Q: The target is DAL5, the allantoate/ureidosuccinate permease of the Fusarium fujikuroi species complex, or possibly one domain of it. Its sequence is: MSAPPSSDTPWSLNNKTAIVTGGSRGIGQAISIHLARKGLTKLAITYASNIKAAEETLKRCQELGVEQAIAIKADALDPQFGPKTIAEVVKRLDTTVVDILVNNAVLEDEVAEIAVGAERDRDG

The starting minibinder, 65 residues long, is: PPPARYKVIPITLRLPQEGPDEPPRYITVPLYVPIHSPSDEDEPSEEDIRAYLPRLDALHERYLR

Modelled complex:
Amino acid sequence: MSAPPSSDTPWSLNNKTAIVTGGSRGIGQAISIHLARKGLTKLAITYASNIKAAEETLKRCQELGVEQAIAIKADALDPQFGPKTIAEVVKRLDTTVVDILVNNAVLEDEVAEIAVGAERDRDG
Amino acid sequence: PPPARYKVIPITLRLPQEGPDEPPRYITVPLYVPIHSPSDEDEPSEEDIRAYLPRLDALHERYLR
Repeated sequence: MSAPPSSDTPWSLNNKTAIVTGGSRGIGQAISIHLARKGLTKLAITYASNIKAAEETLKRCQELGVEQAIAIKADALDPQFGPKTIAEVVKRLDTTVVDILVNNAVLEDEVAEIAVGAERDRDG
Repeated sequence: PPPARYKVIPITLRLPQEGPDEPPRYITVPLYVPIHSPSDEDEPSEEDIRAYLPRLDALHERYLR
């Protein structure tokens, strides 16, 4: 048996791509693992300095079925972090869309705005 | 002990496409995570983390289908 966690729904995150900022530990890690339990296919997390913790998060998510998982080093002093993160996701996860952005690491609202307008050609 | 404050985590979700010619839409909603330690602003307890996961499921169910 793999009894599902309580309060599970019948829906699944299969074929969905998520970005979780600050996903190496704490709230971000818990969210990343939870998304993996719900069938998430592609995951990107960001981390500040502890790549080992980030890799442990990715490993746990991959064990839960995530097909592609990457870690992206965040530079809090880089104003281009949001666009660079999106570019890394598009390229390394081989995707044109981001379905879920969890803005857990406080890198300003830029990351949220970039994710909303990521691959999609908005009003042109 | 009761929570000293809440951490607000913005979650942006890509909505299902409404029609064939409509662009995709996104919504950003707050996830509130209780924090019981005033000196530990980015470090909620495991108890706090466990309490908010069902709320995250509700957001996904409501908006991602």

Where does it sit on the target?

A: Its first strand pairs with the target's backbone from Asp99 to Asn103. Its helix lies along target Ile27, Ala30, His34 and Lys38 and reaches Trp11, while a binder loop approaches target Arg25. All structures and binding changes here are computed predictions, not measurements.

Q: Summarise what R14N/L64F does to binding.

A: Predicted binding is reduced. Binder Asn14 keeps the backbone hydrogen bond to target Asp99, but, being short and neutral, loses arginine's salt bridge there and its contact with Val97. Phe64 finds no stable partner, whereas leucine rested on target Ile100. The pose shifts, and either replacement could be responsible. The start remains the running best.

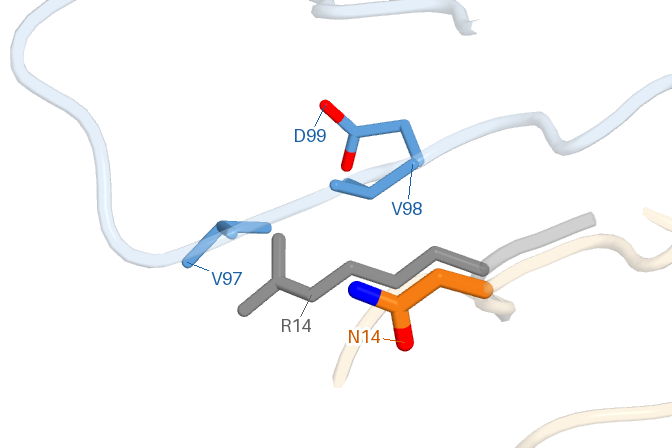
R14N near target Val97, Val98 and Asp99, with the old side chain gray, the new one orange and target residues blue. These views use one predicted model apiece and draw its polar contacts as dashes; a bond that most other predictions lack is treated as absent in the text.

Q: Estimate whether K7R/R14N/E43L improves, impairs or maintains binding.

A: It likely impairs binding in the model. Arg7 gains a salt bridge to target Asp109 but lacks lysine's hydrogen bond to the Asn104 side chain. Binder Asn14 and Leu43 give up salt bridges to target Asp99 and Arg25. Those losses may outweigh the new charge pair.

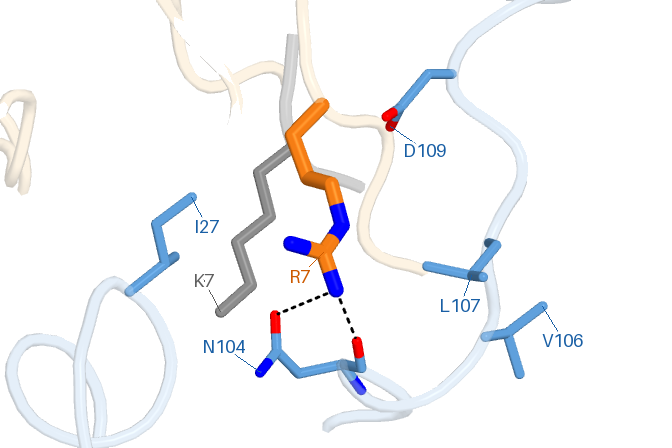
K7R among target Ile27, Asn104 and Asp109.

Q: After I49R, does binding go down?

A: No, predicted binding goes up, making this the running best. In the binder's helix, Ile49 lay against target Ile27 and Ala30, while arginine only grazes Ala30. The binder shifts, bringing its Pro44 onto target Gly26 and taking its Ile9 off target Ile27. These contacts do not readily explain the gain.

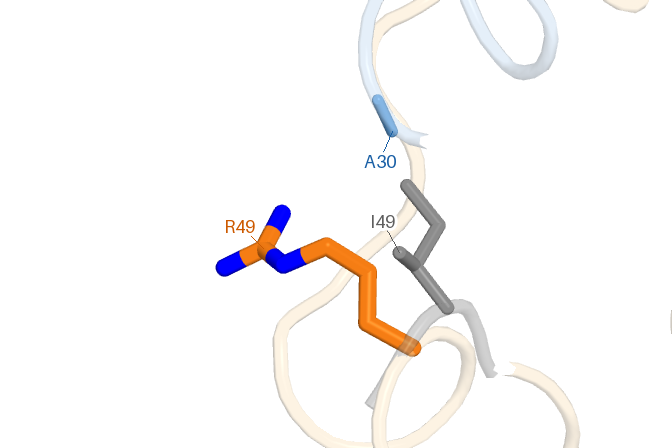
I49R beside target Ala30.

Q: Tell me whether I9A binds better or worse than the running best.

A: Worse, by prediction. Ile9, in the first strand, rests against target Asn104, and alanine scarcely reaches Asn103 or Asn104. A hydrogen bond from binder Glu61 to target Trp11 also disappears. A methyl group is probably too small to support this end of the strand pairing.

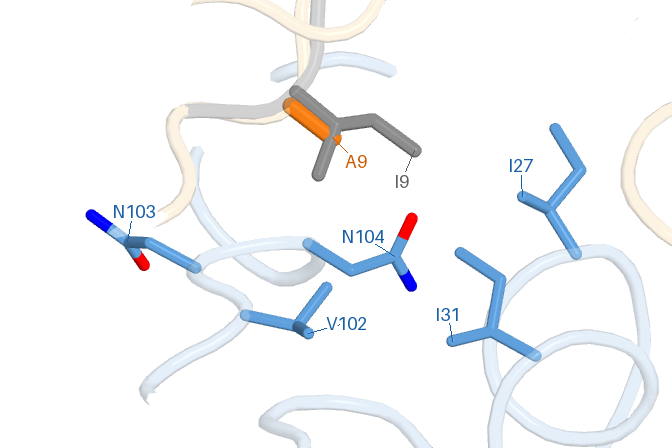
I9A near target Ile27, Asn103 and Asn104.

Q: Would V33F/Y52F hurt how the binder sticks?

A: No, it is predicted to help, and both replacements carry forward. Position 33, in the second strand, still meets target Ile27, and helix position 52 still meets Ile27 and Ile31. As the pose adjusts, binder Ile9 regains target Ile27. A larger hydrophobe at 33 and a ring without its hydroxyl at 52 plausibly suit this oily patch, though their effects cannot be separated.

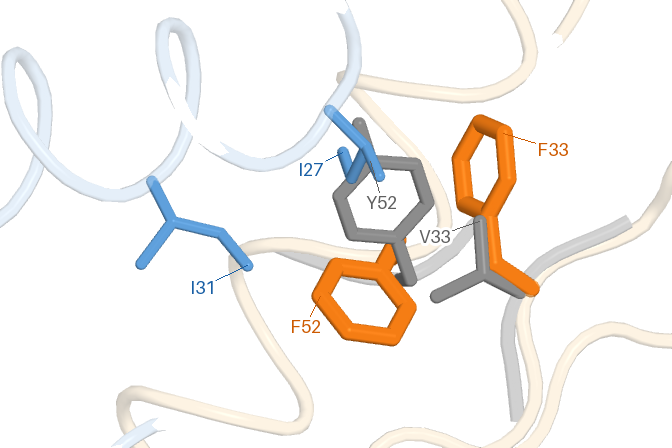
V33F and Y52F beside target Ile27 and Ile31.

Q: With I9Q/I11M, does the binder become less sticky?

A: Yes, far less sticky in the prediction. Gln9 contacts target Asn103 instead of Ile27 and Asn104, while Met11 reaches Ile100 as well as Val102. The binder moves, and its Lys7 loses its hydrogen bonds to target Asn104. A polar side chain at 9 may unsettle the strand, but methionine could contribute too.

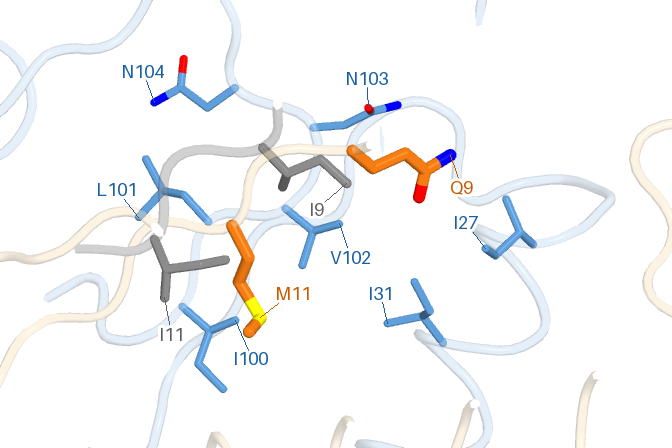
I9Q and I11M with target Ile27 and the stretch from Ile100 to Asn104.

Q: Summarise the binding consequence of F33W/L64F.

A: Predicted binding is greatly reduced. Trp33 keeps the contact with target Ile27, and Phe64 touches target Leu13 as well as Ile100. However, binder Ile9 and Phe52 both leave Ile27, even as binder Glu41 gains a backbone hydrogen bond to it. Either larger side chain may crowd its surroundings.

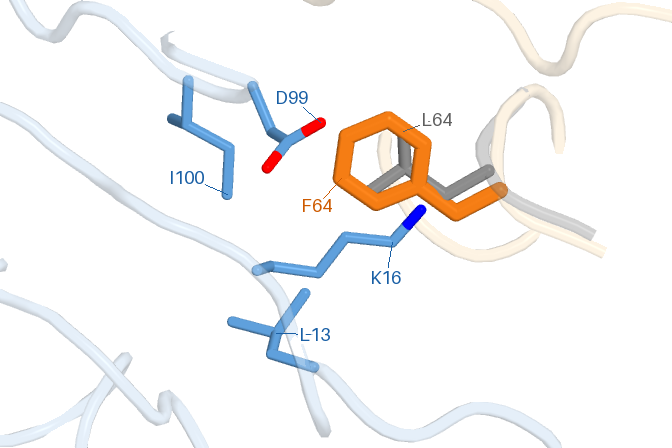
L64F near target Leu13, Lys16 and Ile100.

Q: Is L64E likely to improve, impair or maintain binding?

A: It is expected to impair it. Near the end of the binder's helix, glutamate trades leucine's contact with target Ile100 for a salt bridge to Lys16. An exposed charge pair competes with water and apparently does not repay the lost hydrophobic packing.

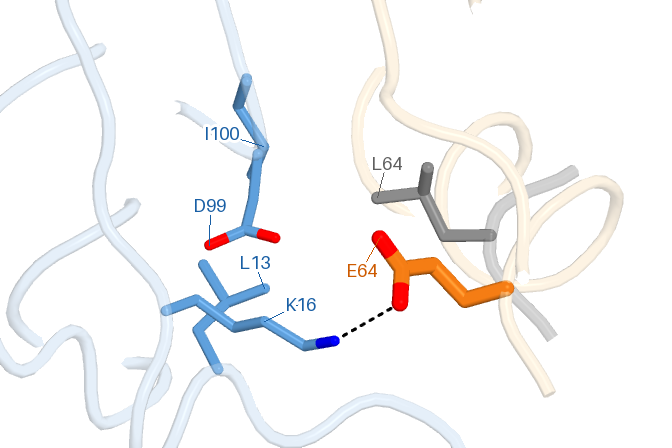
L64E with target Leu13, Lys16 and Ile100.

Q: Does binding drop after E41D/L53I?

A: Yes, predicted binding drops sharply. In the loop, the shorter Asp41 loses glutamate's light contact with target Gly26 and Ile27. In the helix, Ile53 keeps target His34 but loses Ile31, and binder His60 comes off target Leu13. Isoleucine branches close to the backbone and may fit this helix poorly, although the loop change could matter as much.

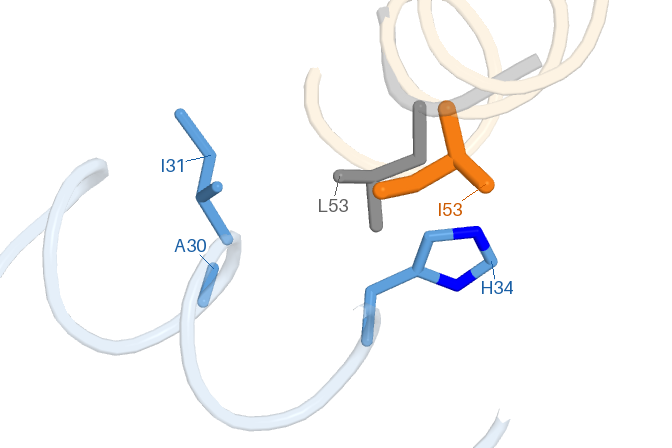
L53I facing target Ala30, Ile31 and His34.

Q: Does Y26I leave binding better or worse than the running best?

A: Neither; predicted binding is about equal, so Tyr26 stays. This second-strand tyrosine only brushes target Val98, whereas isoleucine settles against Val116 and Ala118. Those contacts lie outside the main site and seem to add little.

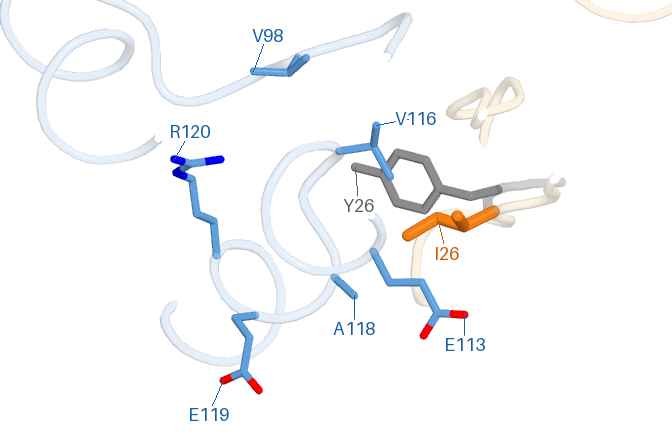
Y26I near target Val98, Val116 and Ala118.

Q: Would F33L/L56M hurt binding?

A: Yes, it is predicted to hurt. Leu33 still meets target Ile27, and Met56 in the helix still meets Ile31, but the pose changes. Binder Ile11 leaves target Val102, Pro44 leaves Gly26, and Arg49 moves from Ala30 to Ile27. Side-chain shape here may determine how the rest of the binder seats.

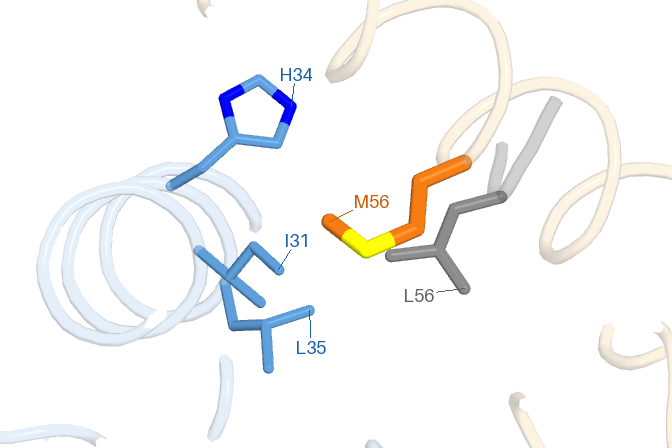
L56M beside target Ile31, His34 and Leu35.

Q: Does L53F/E61R/R65Q make the binder less sticky?

A: No, it is modelled as stickier and becomes the running best. Phe53 spans target Ala30 in addition to the Ile31 and His34 that leucine covered. Arg61 lies against target Trp11 as glutamate did, and the terminal Gln65 touches it more lightly than arginine. Broader helix coverage by the ring may offset binder Ile9 and Phe52 leaving target Ile27, but no replacement can take sole credit.

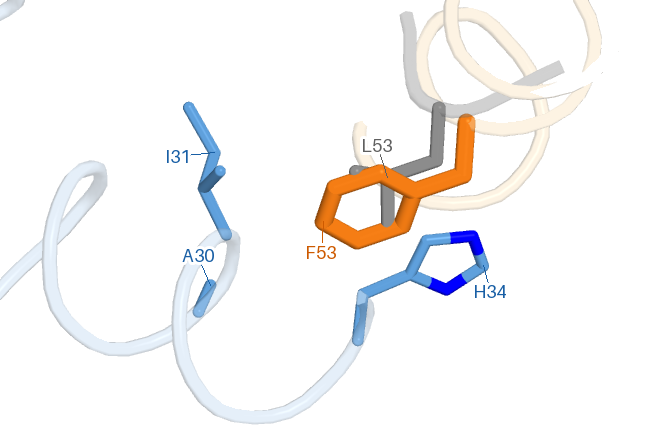
L53F facing target Ala30, Ile31 and His34.

Q: Sum up the effect of I11V/E47A on binding.

A: Predicted binding is essentially unaltered, and neither replacement is kept. Binder Ile11 sat against target Val102, while the smaller valine just skims Ile100 and Leu101. Helix position 47 has no lasting target contact either way. The lighter strand packing seems tolerable in this combination.

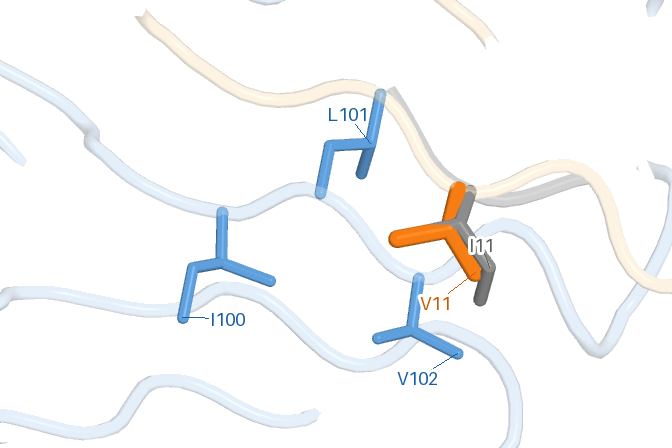
I11V alongside target Ile100, Leu101 and Val102.

Q: Estimate whether K7L/R49H improves, impairs or maintains binding.

A: The prediction is that it impairs binding. Leu7 reaches target Ile27, but its hydrocarbon side chain cannot reproduce lysine's hydrogen bonds to Asn104. His49 sits more fully on target Ala30, while binder Pro44 loses Gly26. The missing hydrogen bonds are a plausible cause, though not an isolated one.

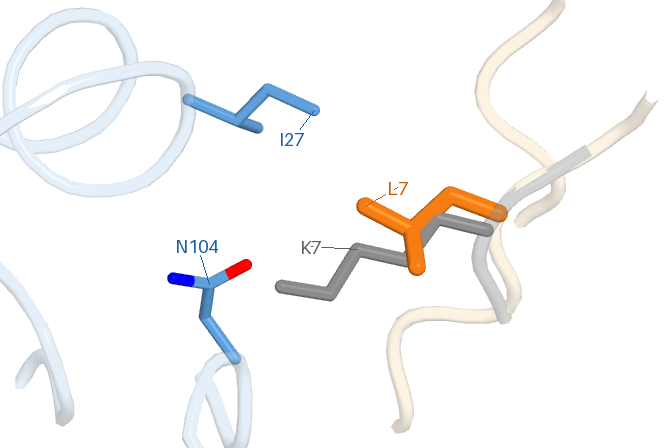
K7L near target Ile27 and Asn104.

Q: After I35L/P38G, does binding go down?

A: No, computed binding goes up, and both replacements are kept. Binder position 35, in the second strand, only grazes target Ile27 before and after, and loop position 38 has no stable partner. Elsewhere, binder Lys7 and Glu41 gain packing against Ile27, and Arg49 against target Ala30. Glycine's flexibility may let the loop settle closer, or leucine may adjust the strand.

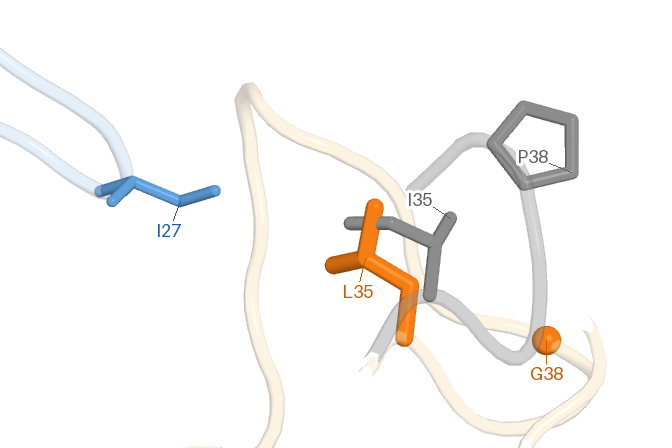
I35L and P38G with target Ile27.

Q: Tell me whether F33L/E41M binds better or worse than the running best.

A: Worse, according to the model. Glu41 held target Ile27 through packing and a backbone hydrogen bond. Met41 instead bonds to the Gly26 backbone and leans on Arg25, while binder Asp40 takes over the bond to Ile27. Leu33 still touches Ile27. The slipped loop, the missing ring or both may account for the decline.

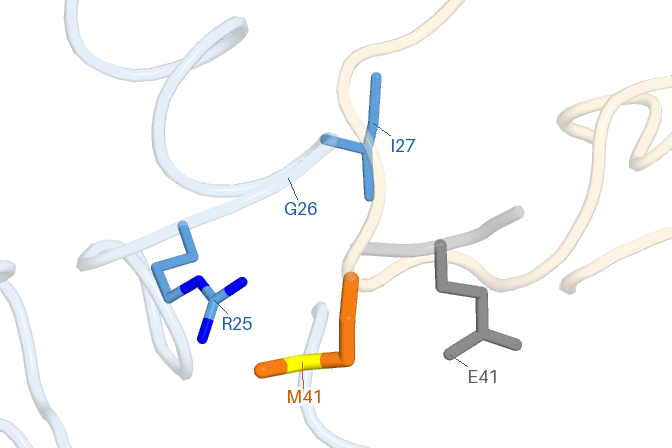
E41M beside target Arg25, Gly26 and Ile27.

Q: Would L13K hurt the binder's hold on the target?

A: Yes, it is expected to hurt. The binder's Leu13, in the first strand, lies against target Ile100, whereas lysine makes only glancing contact with Asp99. The pose shifts and binder Leu64 also loses Ile100, suggesting that a charge breaks up this small hydrophobic cluster.

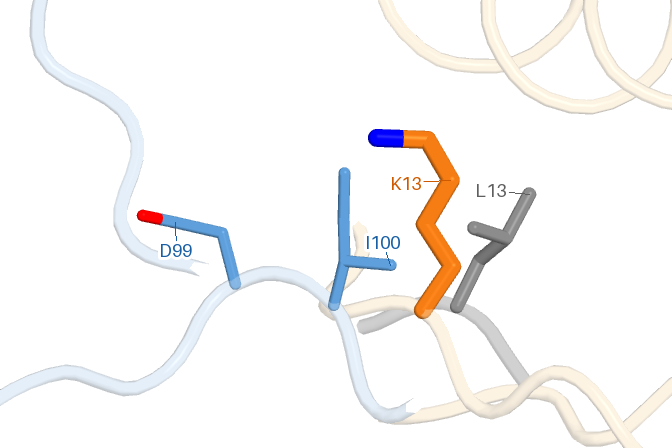
L13K near target Asp99 and Ile100.

Q: With F33L/P44V, does the binder become less sticky?

A: Yes, it is predicted to be much less sticky. Pro44 fitted against target Gly26 and Ile27, while valine hardly reaches Ile27. Leu33 keeps its contact, but binder Glu41 loses both its backbone bond and its packing with Ile27. Proline's rigidity may hold the loop in place, though the change at 33 may share the blame.

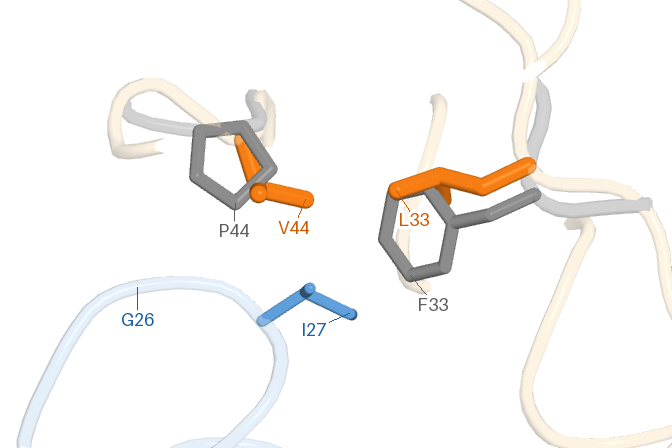
P44V and F33L by target Gly26 and Ile27.

Q: Which design comes out best overall?

A: The one carrying V33F/I35L/P38G/I49R/Y52F/L53F/E61R/R65Q. It is predicted to bind far better than the start, and its interface is modelled with confidence. Its sequence is: PPPARYKVIPITLRLPQEGPDEPPRYITVPLYFPLHSGSDEDEPSEEDRRAFFPRLDALHRRYLQ

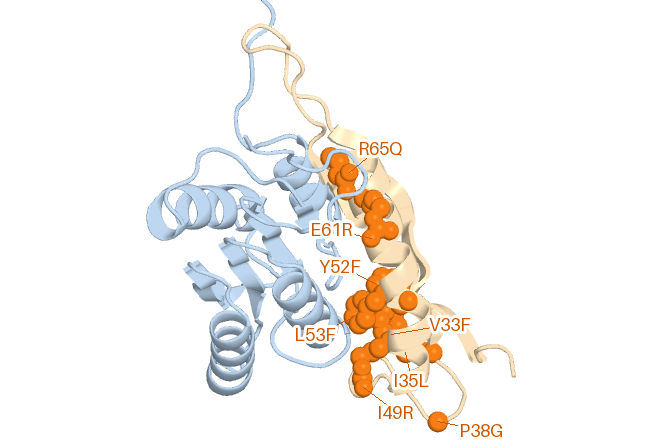
The whole final complex, with the target pale blue, the binder pale orange and side chains that differ from the start as orange spheres.

Q: What does this target want from a binder?

A: The predictions favor a strand whose Pro10, Thr12 and Arg14 pair with the backbone of target Asn103, Leu101 and Asp99. They favor polar anchors at its ends, Lys7 for target Asn104 and Arg14 for Asp99, with hydrophobic bulk at binder positions 9 and 13. Binder Leu13 and Leu64 cover target Ile100.

On the target's helix, they favor phenylalanines at binder positions 33, 52 and 53, covering Ile27, Ala30, Ile31 and His34. Binder Glu41 and Pro44 seat the loop by target Gly26 and Ile27, and arginine is preferred to isoleucine at 49 for unclear reasons. Binder Asp57 bonds to target His34 and Lys38 and joins His60 against target Trp11, though neither position is varied.

The predictions argue against lysine at 13, glutamate at 64 and alanine at 9. Less certainly, because these come with other replacements, they also discourage leucine or tryptophan at 33, phenylalanine at 64, removing the strand's polar anchors, and replacing the loop's Glu41 or Pro44.